# Minibinder variants against an SRPBCC domain-containing protein

The target was an SRPBCC domain-containing protein from Actinomycetota.

Target sequence: MGDRRRAPGRAGRSRRAREGRGEVSTDGTAAIELERHIAARPETVFSYLTDPARFARWQGIDAELDPRPGGAFRFRTTAHPHYVASGRYVEVEAPTRIVFTWGWEDSPDLGEAQQGLPPGSSTVEVDLVADGDGTLLRLRHSGLPSETACRFHTTGWETTLNLVLADLSG

Starting binder: MWEELKERIRRAIRSAKTADQALVIALVELAKNLPGKSLYFPVQGAVSAAIDDDTTLEEVFEIFAEAVEKQLAQ

This is the structural model for those sequences.
Amino acid sequence: MGDRRRAPGRAGRSRRAREGRGEVSTDGTAAIELERHIAARPETVFSYLTDPARFARWQGIDAELDPRPGGAFRFRTTAHPHYVASGRYVEVEAPTRIVFTWGWEDSPDLGEAQQGLPPGSSTVEVDLVADGDGTLLRLRHSGLPSETACRFHTTGWETTLNLVLADLSG
Amino acid sequence: MWEELKERIRRAIRSAKTADQALVIALVELAKNLPGKSLYFPVQGAVSAAIDDDTTLEEVFEIFAEAVEKQLAQ
């Protein structure tokens, strides 16, 4: 790594600050942020992130969820191919905040957007704020290796959050 | 089957404000209507790699439909 990366390059790349898309950090990783209003109380929304039965309705099956700092976070995607995502919980403050790490276990079928993101290598922060009769969910997923990874994970989170909304309506 | 879903997706994408939102809408429709869900991740991956902020809603639809049709041909 040369010294030139420290002084000039970041200022000249002002197109980083894009709403609704990932931002590239100074270490070359990127982050995404999203918000969603969910018509359920924070306690209910929190349970979709910590209870294997509810987790299976939006994210994945065979979930190993130990929702406490250092506890296991691992599941197999419901959608095909059945990839395995895993990491650990970092913060668990029921019902308002949860932080866990995220990555994809190795598979011959991993797509470009998942490559370079091994288990535990990225961080997902979720804040649940009471908002009338519902919850404003705020999610930040950081440590992503590319804009393609950011788009994949943004659309993935948005899609699976829509499955939460559908489940709550039913 | 696919042709009916394809038209439903075309209509649903009209409500999107961005290319990413259009992809989300299309993926939700795909997930709701495909038993076995064998197409989901390959389609999501292919479209995510092909679009950007400047991609129009019509272009997202065409890219999405092509990705699904490629998977169905396998």

All structures and binding outcomes here are predictions from modeled interfaces, not measurements.

## Y40L

Under Y40L, the binder's predicted affinity stayed about level. Y40, in helix 3, had rested against target T159, whereas leucine made no lasting contact. Binder F41 picked up target W104. The tyrosine seemed dispensable, but the starting design remained the incumbent.

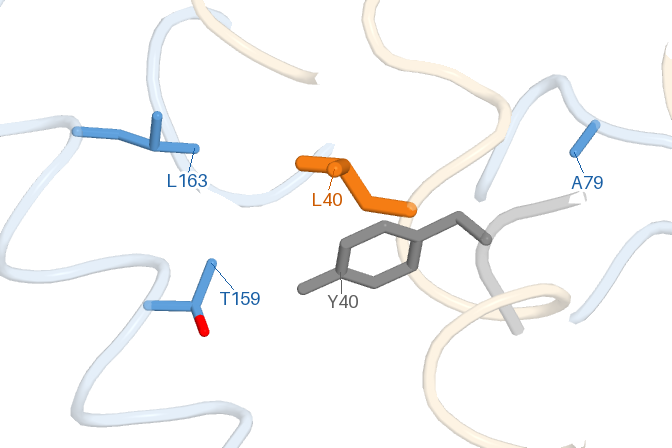
Y40L with target A79, T159 and L163, showing the old side chain in gray, the new in orange and target residues in blue. Dashes in these pictures mark polar contacts in a single prediction; the text goes by what most predictions agree on, which may be fewer bonds.

## K37G

Variant K37G was predicted to be strongly affinity-enhancing and became the incumbent. This loop lysine had grazed target T78 and A79, and glycine grazed A79 and H80. Such light contacts did not explain the gain, though glycine's backbone freedom may have helped the loop settle.

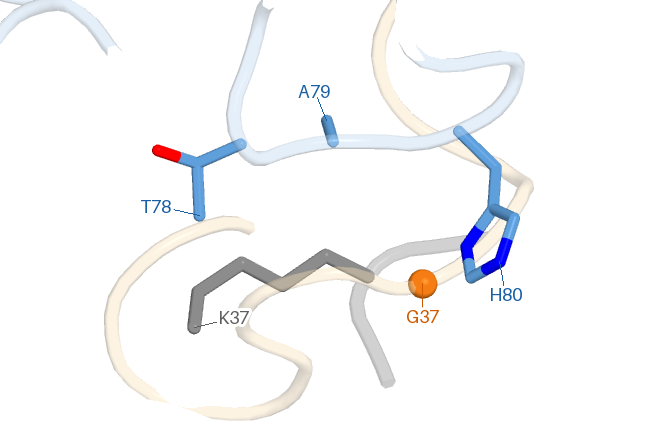
K37G with target T78, A79 and H80.

## D20Y

The D20Y variant's modeled binding fell far short of the incumbent's. D20, in helix 2, had formed a salt bridge with target R151. With a bulky, neutral tyrosine there, the binder could not be placed reliably, suggesting that the charge pair helped anchor it.

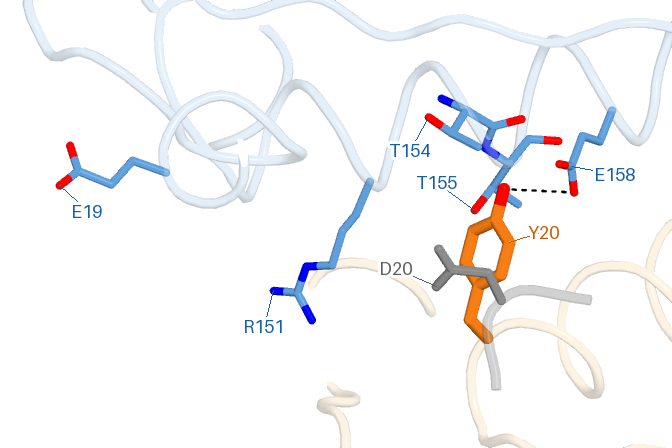
D20Y with target E19, R151, T154, T155 and E158.

## S38P and Y40F

Under S38P and Y40F, expected affinity hardly moved, and neither was kept. Loop residue S38 had brushed target H80, while proline packed against A79. Phenylalanine preserved the tyrosine's contact with target T159, and binder I51 lost its packing with target R151. The changes may have been individually neutral or offset each other.

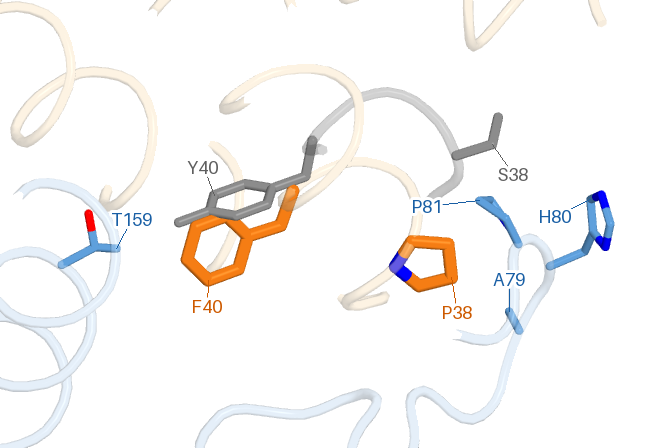
S38P and Y40F with target A79, H80, P81 and T159.

## L23R

Variant L23R was classed as sharply affinity-lowering in the prediction. L23, in helix 2, had lain against target T155, and arginine left the binding position uncertain. A long, positive side chain probably suited neither this packing role nor the nearby target R151.

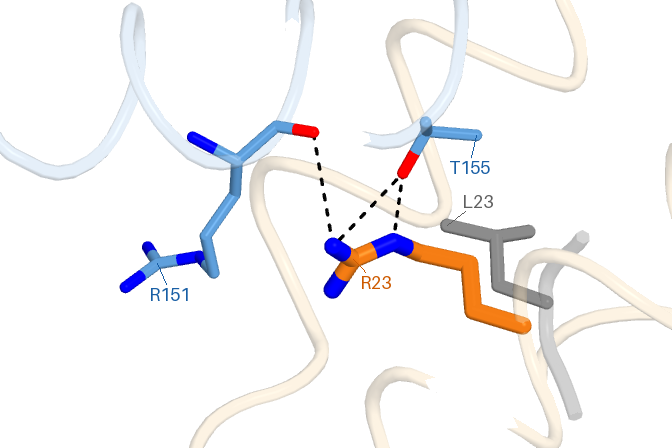
L23R with target R151 and T155.

## V24Y

The V24Y variant's predicted binding trailed the incumbent's by a wide margin. V24, in helix 2, had nestled against target T155 and E158. Tyrosine gave no dependable arrangement of the complex, perhaps because its ring was too large for the space.

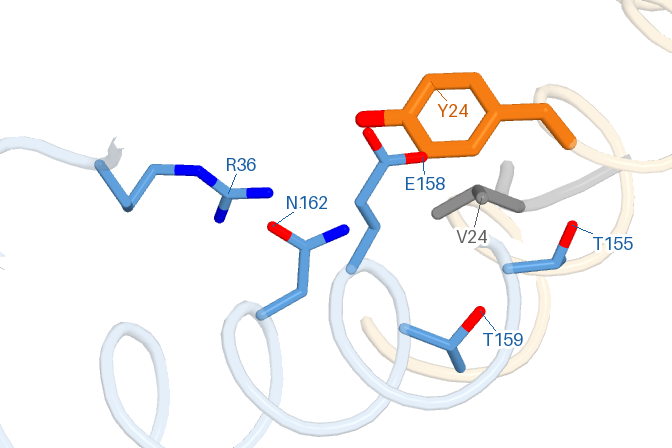
V24Y with target R36, T155, E158, T159 and N162.

## L27P

Under L27P, computed affinity dropped steeply. L27 had only skimmed target T155 and T159, yet the proline variant found no convincing placement. Proline lacks a backbone amide hydrogen and likely disrupted helix 2, which carried several of the binder's contacts.

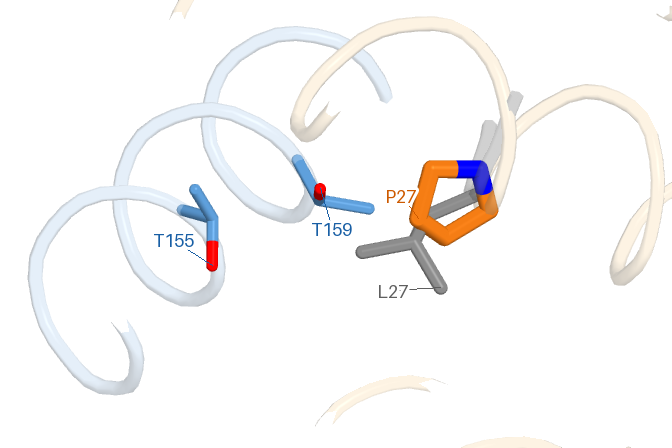
L27P, laid onto the earlier design's pose, with target T155 and T159.

## Q21N

Variant Q21N was predicted to be markedly affinity-lowering. Neither side chain at this helix 2 position held a steady target contact. Elsewhere, binder Y40 gained target T160, binder I51 lost target R151, and binder D53 lost a salt bridge with target R21. The effect appeared indirect, possibly reflecting asparagine's weaker preference for helices.

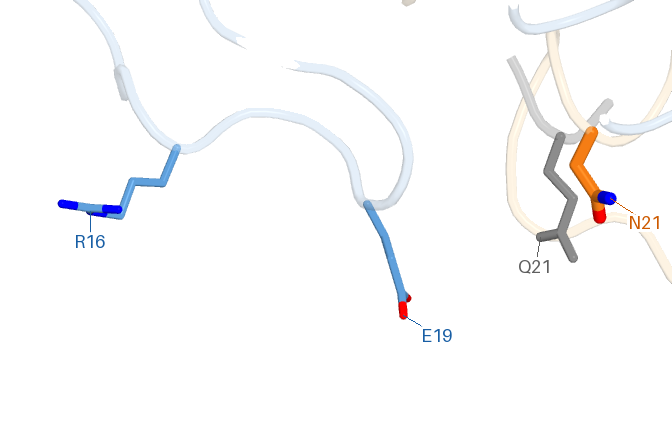
Q21N with target R16 and E19.

## S38G and Y40L

The S38G/Y40L variant's modeled binding outperformed the incumbent's, and both changes were carried forward. Where S38 had brushed target H80, glycine lay lightly along T77, A79, H80, P81 and Y83. L40 again gave up target T159, and binder I51 lost target R151. A more flexible loop may have fitted better. Y40L alone had been neutral, but that was before K37G, so neither change could take sole credit.

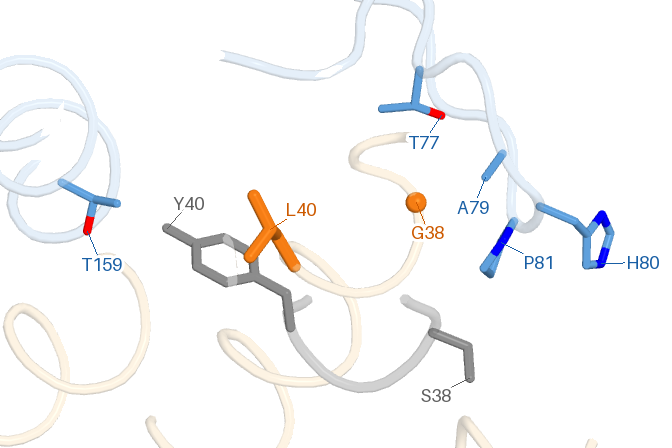
S38G and Y40L with target T77, A79, H80, P81 and T159.

## V24A

Under V24A, predicted affinity fell sharply. Valine had packed against target T155 and E158, whereas alanine met E158 and T159 in a shifted complex. Binder D20, F41 and Q44 gained contacts, but A31 lost target L163 and P42 lost target P81 and Y83. Taken with V24Y, this suggested that valine's intermediate size set the spacing between the helices.

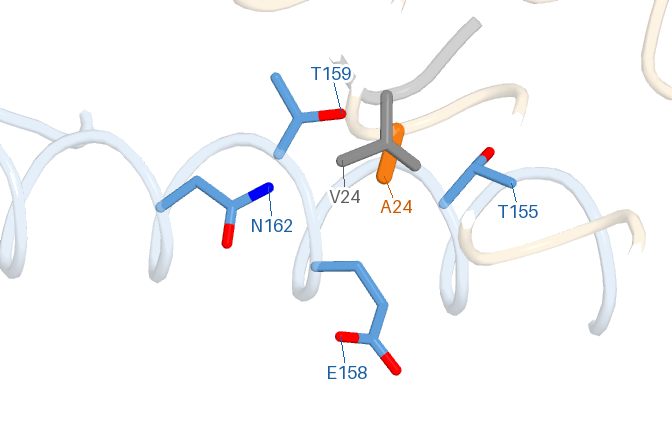
V24A with target T155, E158, T159 and N162.

## Q44K

Variant Q44K was computed to be strongly affinity-lowering. Q44, in helix 3, had hydrogen-bonded to the backbone of target F152 and packed against F152 and T155. With lysine, no reliable binding position emerged. Its positive charge may have been costly to bury there.

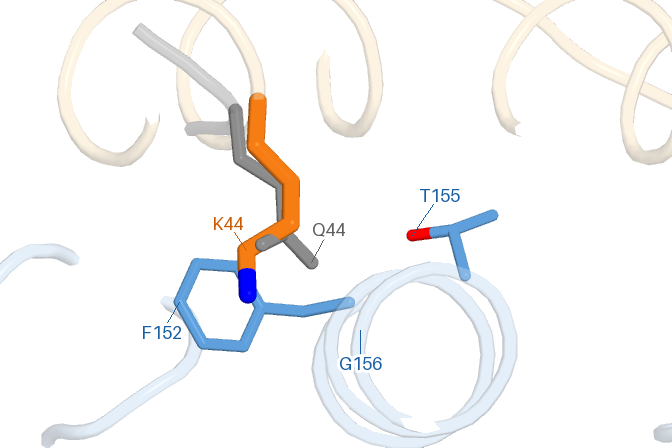
Q44K with target F152, T155 and G156.

## L27I

The L27I variant's expected binding lagged far behind the incumbent's. Isoleucine packed against target T159, which leucine had only skimmed along with T155, so the contacts did not account for the loss. Branching near the backbone may have strained helix 2, consistent with the result for proline.

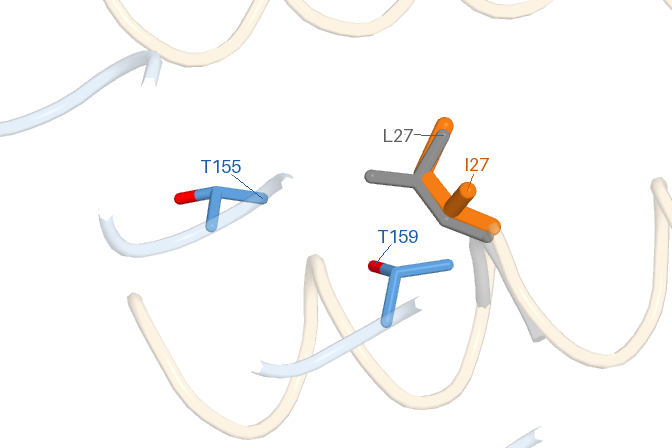
L27I with target T155 and T159.

## F41G

Under F41G, modeled affinity was little changed, and the incumbent stood. F41, in helix 3, had packed against target T77, Y83, W104 and F152, while glycine only grazed T77 and Y83. The binder shifted: its P42 traded target Y83 for A79 and H80, and its S48 gained target F152. This repacking may have compensated for the missing ring.

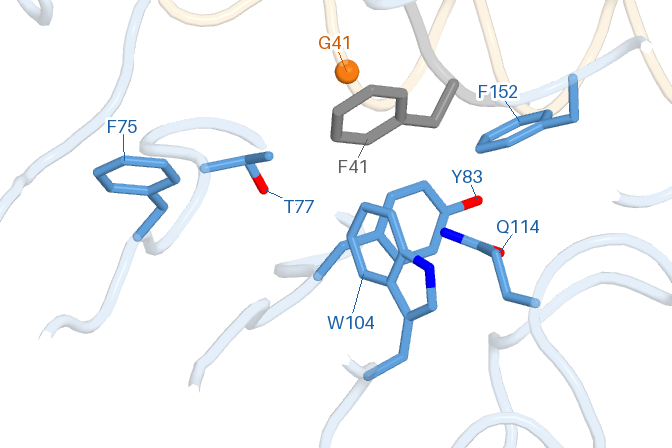
F41G with target F75, T77, Y83, W104, Q114 and F152.

## Q44W

Variant Q44W was predicted to be affinity-preserving and was not kept. Tryptophan gave up glutamine's hydrogen bond to the target F152 backbone, but bonded to T155 and packed against W58, F152 and G156. Binder A31, L40 and S48 gained contacts, while P42 lost target Y83. The site apparently accepted bulk from a neutral hydrogen-bond donor more readily than lysine's charge.

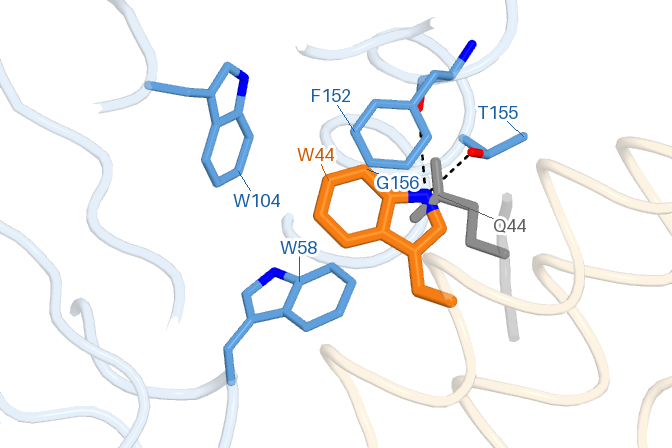
Q44W with target W58, W104, F152, T155 and G156.

## G38P

The G38P variant's computed binding was much weaker than the incumbent's. Glycine's light contact along the target, from T77 to Y83, shrank to a brush with H80, and binder P42 lost target Y83. Proline had been tolerated in place of serine, alongside Y40F, so this loss may have reflected a close loop fit that depended on glycine.

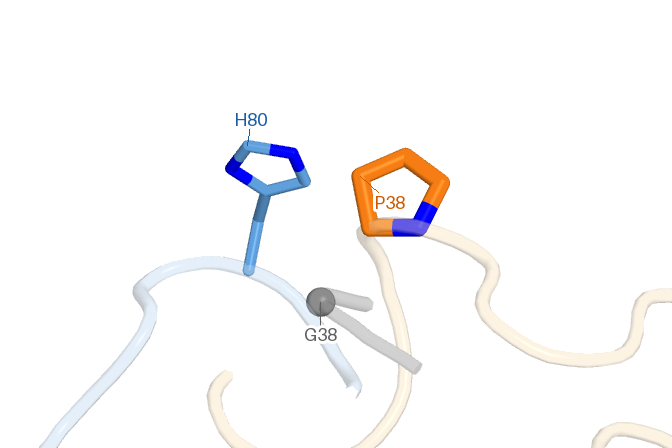
G38P with target H80, the old binder laid onto the new pose.

## G45Q

Under G45Q, predicted affinity rose, and the change was kept. G45, in helix 3, had only grazed target F152, whereas glutamine reached target Q114 and formed a hydrogen bond. That bond, perhaps with a steadier helix, seemed to outweigh binder P42's lost packing with target P81 and Y83.

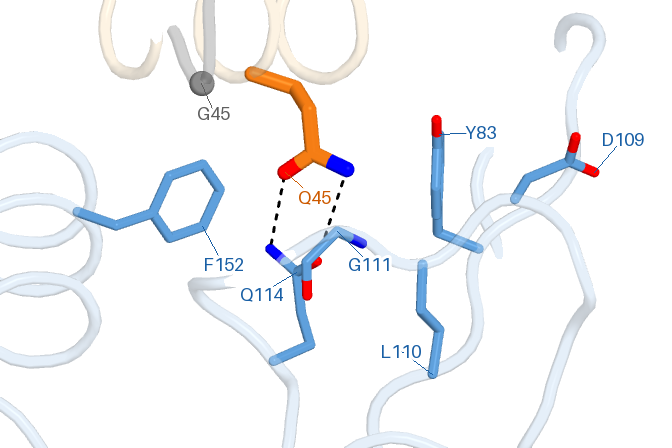
G45Q with target Y83, D109, L110, G111, Q114 and F152.

## The final design

The best design combined K37G, S38G, Y40L and G45Q. It was predicted to bind far better than the starting binder, with a confidently modeled interface.

Final binder: MWEELKERIRRAIRSAKTADQALVIALVELAKNLPGGGLLFPVQQAVSAAIDDDTTLEEVFEIFAEAVEKQLAQ

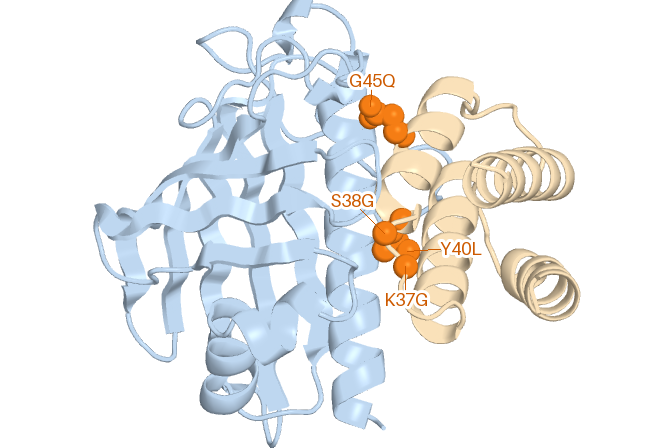
The final complex, with the target in pale blue, the binder in pale orange and side chains that differ from the start as orange spheres.

## What the predictions favor

On binder helix 2, the predictions favored an acidic D20 opposite target R151, an aliphatic L23 against T155, and a medium-sized V24 against T155 and E158. Binder V28, A31 and K32 extended the packing to target L163, though none was varied. Q21 and L27 were best left alone despite little direct contact.

On binder helix 3, the predictions favored neutral hydrogen-bond donors: glutamine or tryptophan at 44, against target F152 and T155, and glutamine at 45, reaching target Q114. Binder F41 covered target T77, Y83, W104 and F152 but proved replaceable, and position 40 was tolerant. In the preceding loop, glycine was favored at 37 and, together with L40, at 38.

The changes to avoid were losing the acid at 20, adding positive charge at 23 or 44, making 24 much larger or smaller, shortening 21 to asparagine, placing proline or isoleucine at 27, and replacing G38 with proline.